The binder covered a largely hydrophobic surface of a bacterial DUF6883 domain-containing protein, where helices presented aromatic and aliphatic side chains and neighbouring loops added polar and acidic groups.

Target sequence: MPGLTRIDMVQLQEMHYDPVWYSFVIEGLPLTDMMLPNAERAILDIRKLREYTLNPGHLAGGNKARVFASCLGIGQQDAELLRSACLRAILSNEATEKVADSHGKRYQVDFVMQHQGKSAIVRTGWIIRTGEDVPRLTSCYVRTS

The starting design was a helical minibinder of 73 residues: ESKMERLRKKVKKEIKERIEKEMKKRGIKKSDKKAVFKVGREVLDEVGEKYRGKITQRSVAKLQLIAVLEIVN

Every structure here was predicted, and every binding outcome was inferred from those models without measurement. Each round changed the incumbent, the best design up to that point.

## Round 1: Arg8→Met

Arg8, in the binder's first helix, formed a salt bridge with target Asp33. Predicted binding strength for the Arg8→Met variant was far lower than for the incumbent, and no reliable pose emerged. Methionine is long but uncharged, so losing the bridge was the likely cause.

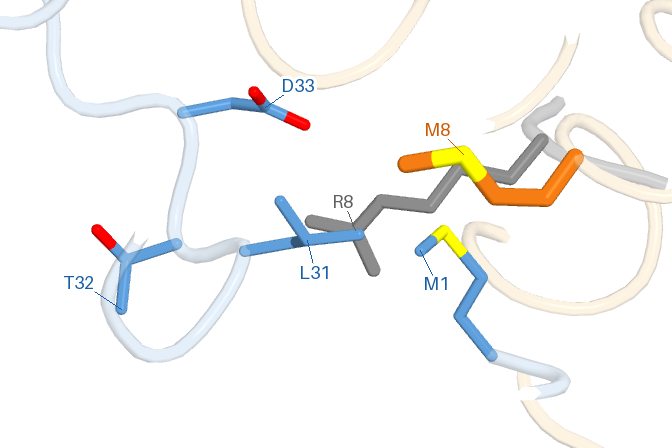
Arg8→Met, with the old side chain in gray, the new in orange, and target Met1, Leu31, Thr32 and Asp33 in blue. Dashes in these pictures mark polar contacts in a single prediction; the discussion ignores those that don't recur across predictions.

## Round 2: Leu65→Tyr

Leu65, in the binder's third helix, rested against target Leu12 and Tyr17. With Leu65→Tyr, the modelled complex seemed more loosely bound. The tyrosine instead reached target Leu4, Tyr22 and Ile26, hydrogen bonding to Tyr22 and the Thr5 backbone. Binder Phe37, Ala61 and Leu69 all lost contacts, suggesting that the larger ring disturbed the surrounding fit.

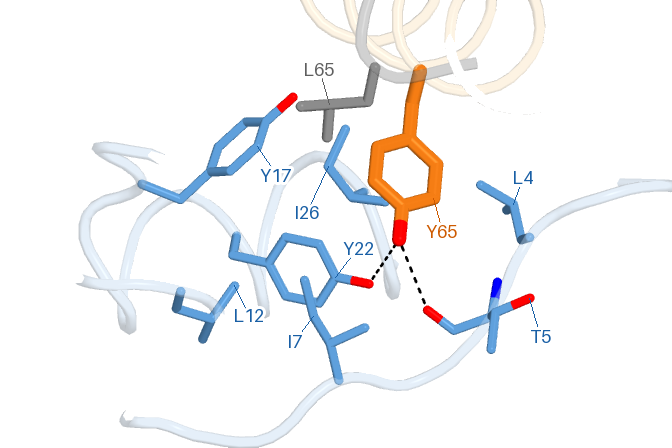
Leu65→Tyr among target Leu4, Thr5, Leu12, Tyr17, Tyr22 and Ile26.

## Round 3: Arg8→Tyr + Leu65→Tyr

This pair replaced the arginine bridging to target Asp33 and the leucine touching target Leu12 and Tyr17. Swapped into the incumbent, the changes severely impaired predicted binding. The binder could not be placed with confidence. Loss of the salt bridge plausibly added to the cost of tyrosine at position 65.

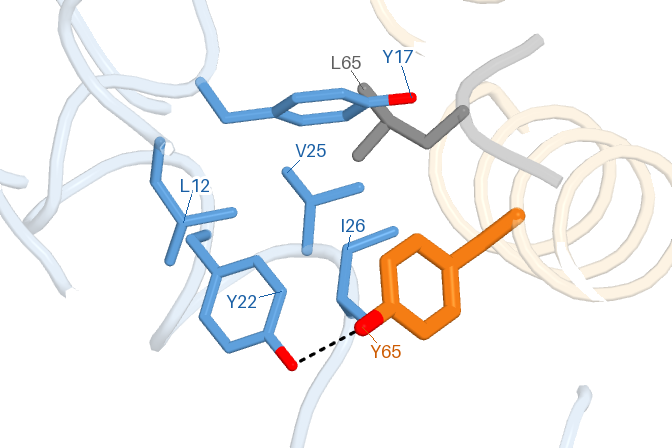
Leu65→Tyr beside target Leu12, Tyr17, Tyr22, Val25 and Ile26.

## Round 4: Val47→Ala

Val47, in the binder's second helix, made no lasting contact with the target. Computed binding strength for the Val47→Ala variant was higher, and it became the incumbent. Alanine made no lasting contact either, leaving the gain unexplained by the interface, although its greater preference for helices may have helped.

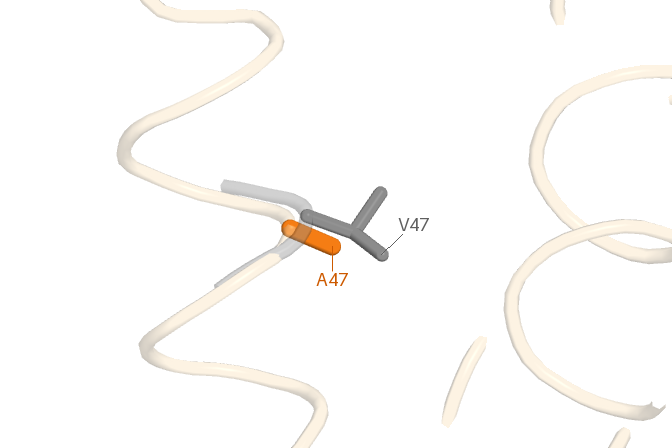
Val47→Ala, with no target residue near enough to draw.

## Round 5: Gly48→Leu + Arg52→Ala

Binder Gly48, in the second helix, had no regular partner, while Arg52, in the following loop, grazed target Arg88, Leu91 and Ser92. With both changes, the predicted complex seemed more tightly bound, and the pair was carried forward.

Leu48 brushed target Trp21, and Ala52 brushed Ser92. Target Tyr17 gained packing from binder Arg41 and a hydrogen bond from Gln64, but lost contact with Leu65. Replacing glycine may have steadied the helix, though neither change was tested alone.

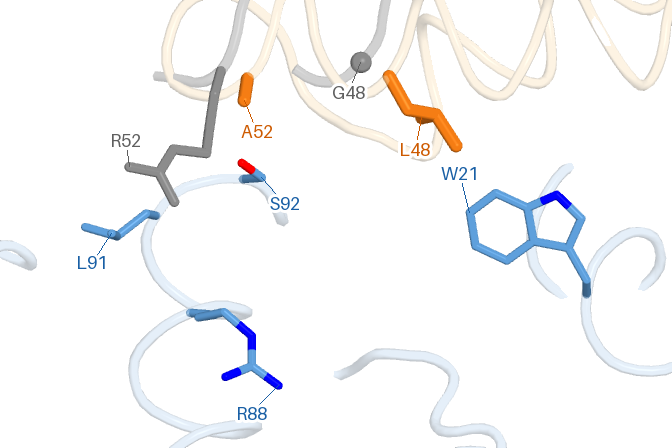
Gly48→Leu + Arg52→Ala near target Trp21, Arg88, Leu91 and Ser92.

## Round 6: Lys12→Tyr

Lys12, in the binder's first helix, had no consistent contact with the target. Introduced into the incumbent, Lys12→Tyr boosted predicted binding and was kept.

The tyrosine lay against target Met1 and Pro2, and the pose shifted. Binder Arg41 gained a salt bridge to target Asp18 and a hydrogen bond to Gln114, binder Leu44 met target Trp21, and binder Thr56 lost its backbone hydrogen bond to target Asp33. The benefit may have owed more to this repositioning than to the ring's own contacts.

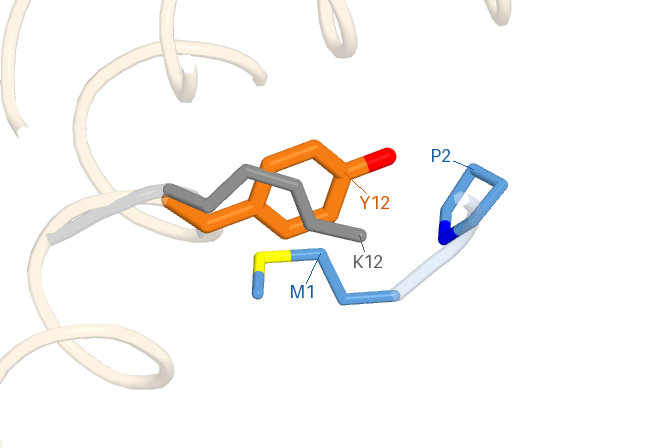
Lys12→Tyr beside target Met1 and Pro2, with the old binder laid onto the new pose.

## Round 7: Lys9→Glu

Lys9, also in the first helix, lacked a steady partner on the target. Predicted binding strength for the Lys9→Glu variant fell far below the incumbent's. Glutamate found no partner either, but binder Arg41 lost its links to target Asp18 and Gln114, and binder Thr56 returned to target Asp33. The charge reversal apparently acted indirectly.

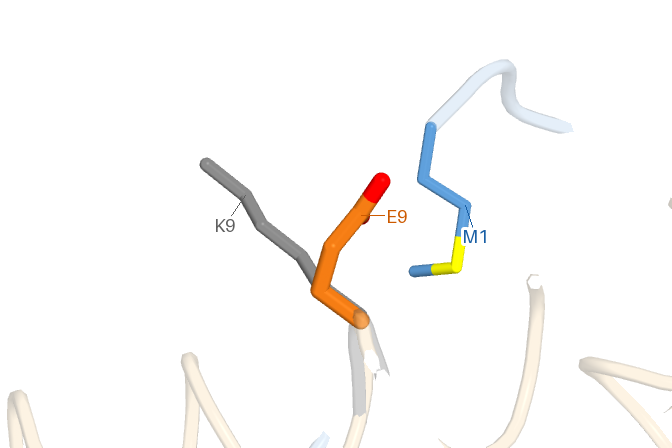
Lys9→Glu near target Met1, with the old binder superimposed on the new pose.

## Round 8: Tyr12→Arg + Glu70→Asp

Binder Tyr12 touched target Met1 and Pro2, and Glu70, in the third helix, just reached that proline. With both changes, the modelled complex seemed as tightly bound as before, so the incumbent stayed. Arg12 kept the proline contact, Asp70 had no steady partner, and binder Glu5 picked up target Met1. An aromatic ring at position 12 appeared dispensable.

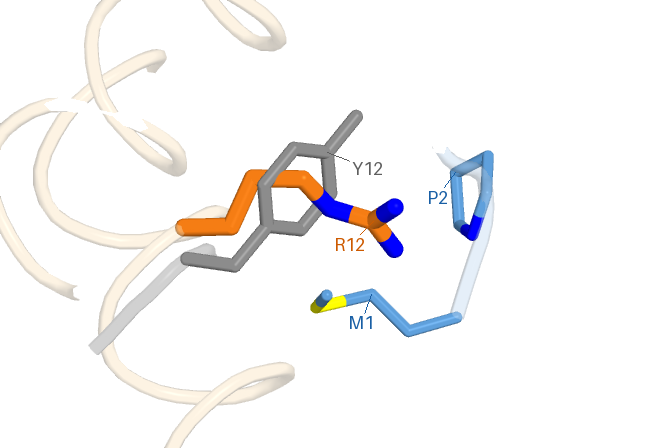
Tyr12→Arg beside target Met1 and Pro2.

## Round 9: Gln57→Thr

Gln57, at the start of the binder's third helix, lay against target Trp21, Phe24 and Asn93. It hydrogen bonded to Asn93 and the Val112 backbone, while its own backbone paired with that of Ser92. Swapped in, Gln57→Thr left predicted binding about the same and was not adopted.

Threonine kept the Trp21 contact and the Ser92 bond, which may have sufficed. Loss of the bridge between binder Arg41 and target Asp18 carried no evident cost here.

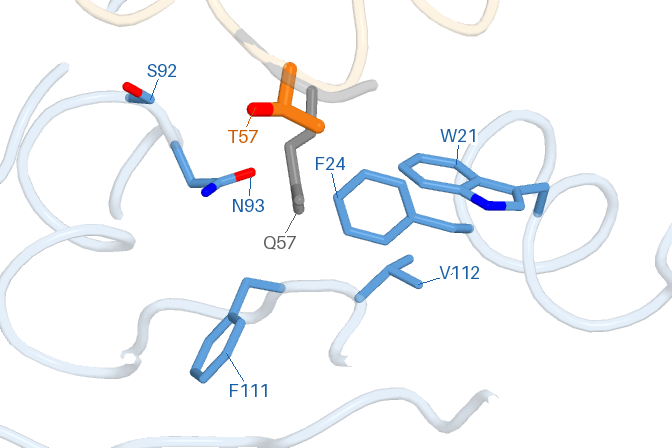
Gln57→Thr among target Trp21, Phe24, Ser92, Asn93 and Val112.

## Round 10: Lys33→Asn + Glu70→Leu

Binder Lys33, in the second helix, leaned on target Met15, while binder Glu70 skimmed target Pro2. Computed binding strength for the double variant was much lower than for the incumbent. Asn33 only grazed target Gln11 and Met15, Leu70 made no lasting contact, and binder Arg41 parted from target Asp18 and Gln114. The shorter asparagine may have covered methionine poorly, but the two changes could not be separated.

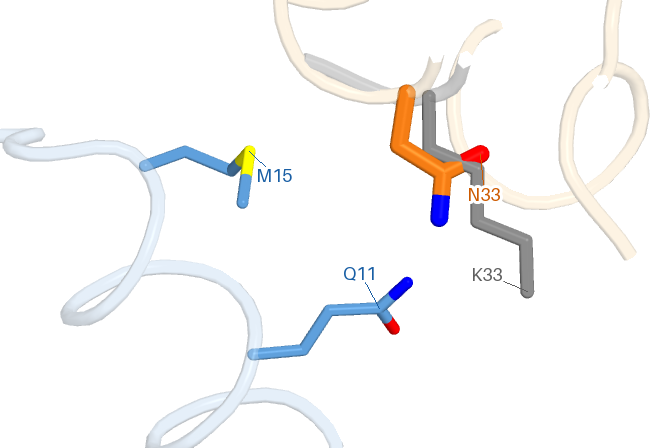
Lys33→Asn near target Gln11 and Met15, with the old binder laid onto the new pose.

## Round 11: Ala61→Ser

Ala61, in the binder's third helix, sat against target Trp21. With Ala61→Ser, the predicted complex seemed far more loosely bound. Serine touched target Trp21 and Val25, while binder Arg41 and Asp45 lost their bonds to target Gln114. Placing a hydroxyl against this nonpolar patch probably cost hydration without adequate compensation.

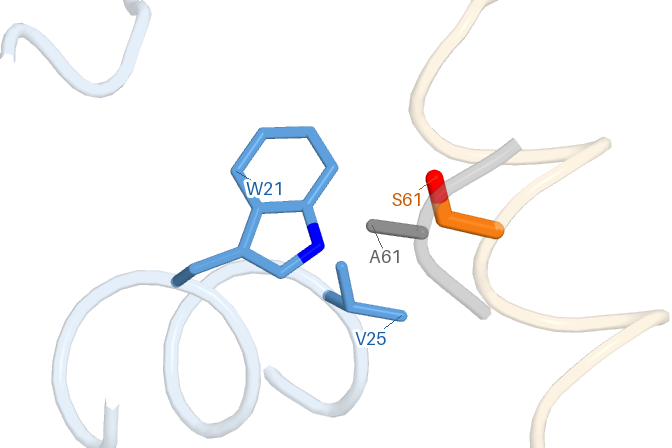
Ala61→Ser against target Trp21 and Val25.

## Round 12: Gln57→Ser

Binder Gln57 spanned target Trp21, Phe24 and the loop holding Ser92 and Asn93. Swapped into the incumbent, Gln57→Ser greatly impaired modelled binding. Serine retained only the backbone bond to Ser92, and binder Leu44 also lost target Trp21. Serine lacks threonine's methyl group, so the comparison suggested that nonpolar contact with the tryptophan mattered.

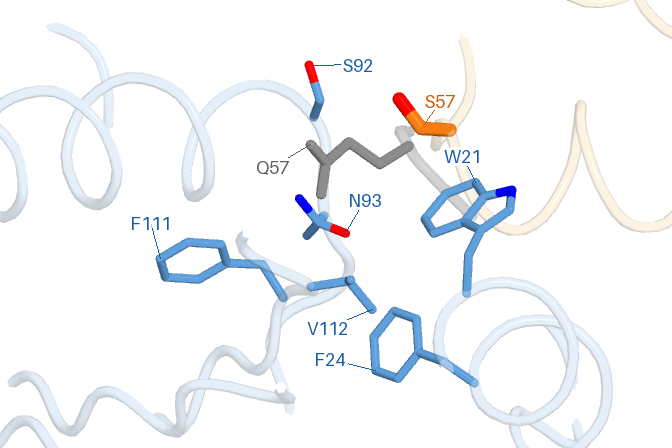
Gln57→Ser among target Trp21, Phe24, Ser92, Asn93 and Val112.

## Round 13: Tyr12→Ser

Binder Tyr12 covered Met1 and Pro2 at the target's amino terminus. Predicted binding strength for the Tyr12→Ser variant was level with that of the incumbent, which was retained. Serine had no steady contact, implying that the terminal packing contributed little. The contacts did not explain why lysine had fared worse here.

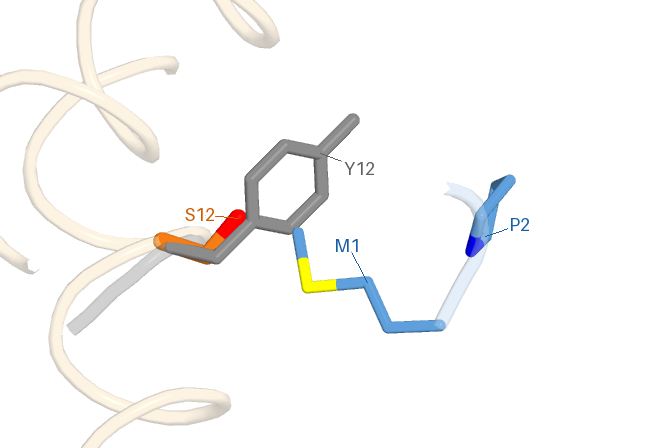
Tyr12→Ser near target Met1 and Pro2.

## Round 14: Lys34→Gln + Gln57→Asn

Binder Lys34, in the second helix, touched target Met15, and binder Gln57 lay against target Trp21, Phe24 and Asn93. With both changes, the computed complex seemed much more loosely bound. Gln34 scarcely reached Met15, and Asn57 contacted only target Ser92. Losing Trp21 fitted the pattern at position 57, although the change at 34 may also have contributed.

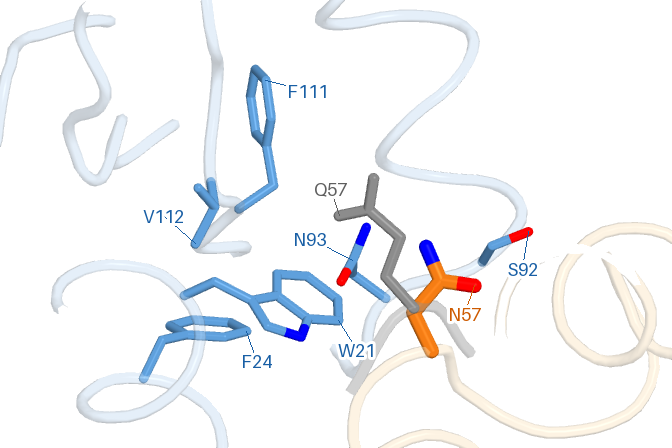
Gln57→Asn among target Trp21, Phe24, Ser92, Asn93 and Val112.

## Round 15: Lys62→Ile

Lys62, in the binder's third helix, stretched across target Val25, Leu29 and Leu31. Placed in the incumbent, Lys62→Ile did not appreciably alter predicted binding and was not kept. Isoleucine still met Val25 and Leu31, suggesting that lysine had served mainly through its hydrocarbon chain.

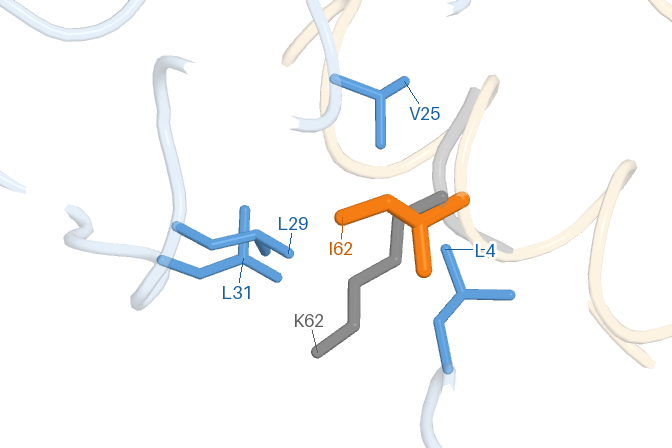
Lys62→Ile beside target Leu4, Val25, Leu29 and Leu31.

## Round 16: Arg58→Glu

Arg58, in the binder's third helix, lay along target Phe24, Val25, Gly28 and Leu31, hydrogen bonded to the Phe24 backbone and formed a salt bridge with Glu94. Predicted binding strength for the Arg58→Glu variant was far lower than for the incumbent, and no dependable pose was found. Glutamate could not donate that hydrogen bond and was probably repelled by Glu94.

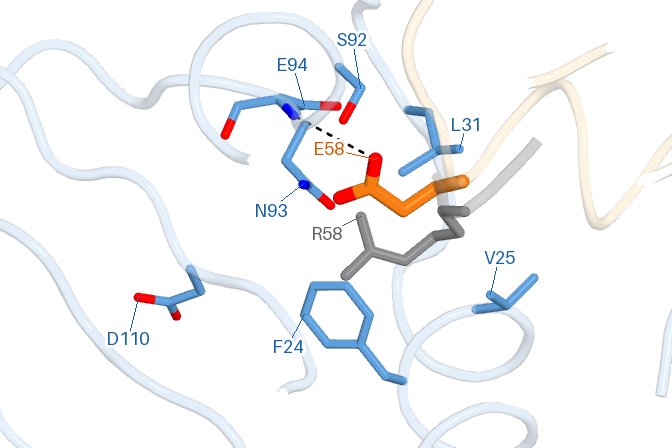
Arg58→Glu among target Phe24, Val25, Leu31 and Glu94.

## The resulting design

The best design was the incumbent from round 6, carrying Lys12→Tyr + Val47→Ala + Gly48→Leu + Arg52→Ala. Its interface was modelled with confidence, and its predicted binding was far better than that of the starting design.

Final sequence: ESKMERLRKKVYKEIKERIEKEMKKRGIKKSDKKAVFKVGREVLDEALEKYAGKITQRSVAKLQLIAVLEIVN

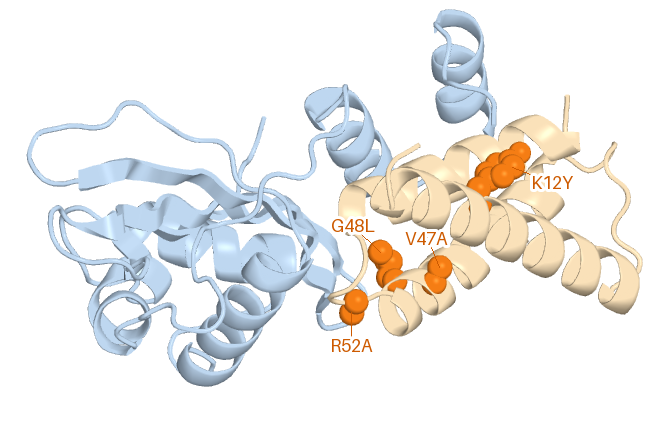
The final complex, with the target in pale blue, the binder in pale orange and the changed side chains as orange spheres.

The predictions favored a binder whose third helix covered the target's hydrophobic surface, with arginine at binder positions 8 and 58 to meet target Asp33 and Glu94. Position 57 did best with glutamine or threonine, both of which reached target Trp21. Alanine suited position 61 and leucine suited 65, while 62 accepted the hydrocarbon of either lysine or isoleucine.

Along the second helix, the favored design had lysines at 33 and 34 beside target Met15, Arg41 near target Asp18 and Gln114, and alanine at 47. Leucine at 48 was favored together with alanine at loop position 52. Position 12 tolerated tyrosine or serine, as well as arginine when paired with Asp70.

The predictions argued against removing either arginine at 8 or 58, reversing the charge at 9, or placing serine at 57 or 61. They also disfavored tyrosine at 65, where new hydrogen bonds apparently failed to repay the lost hydrophobic fit.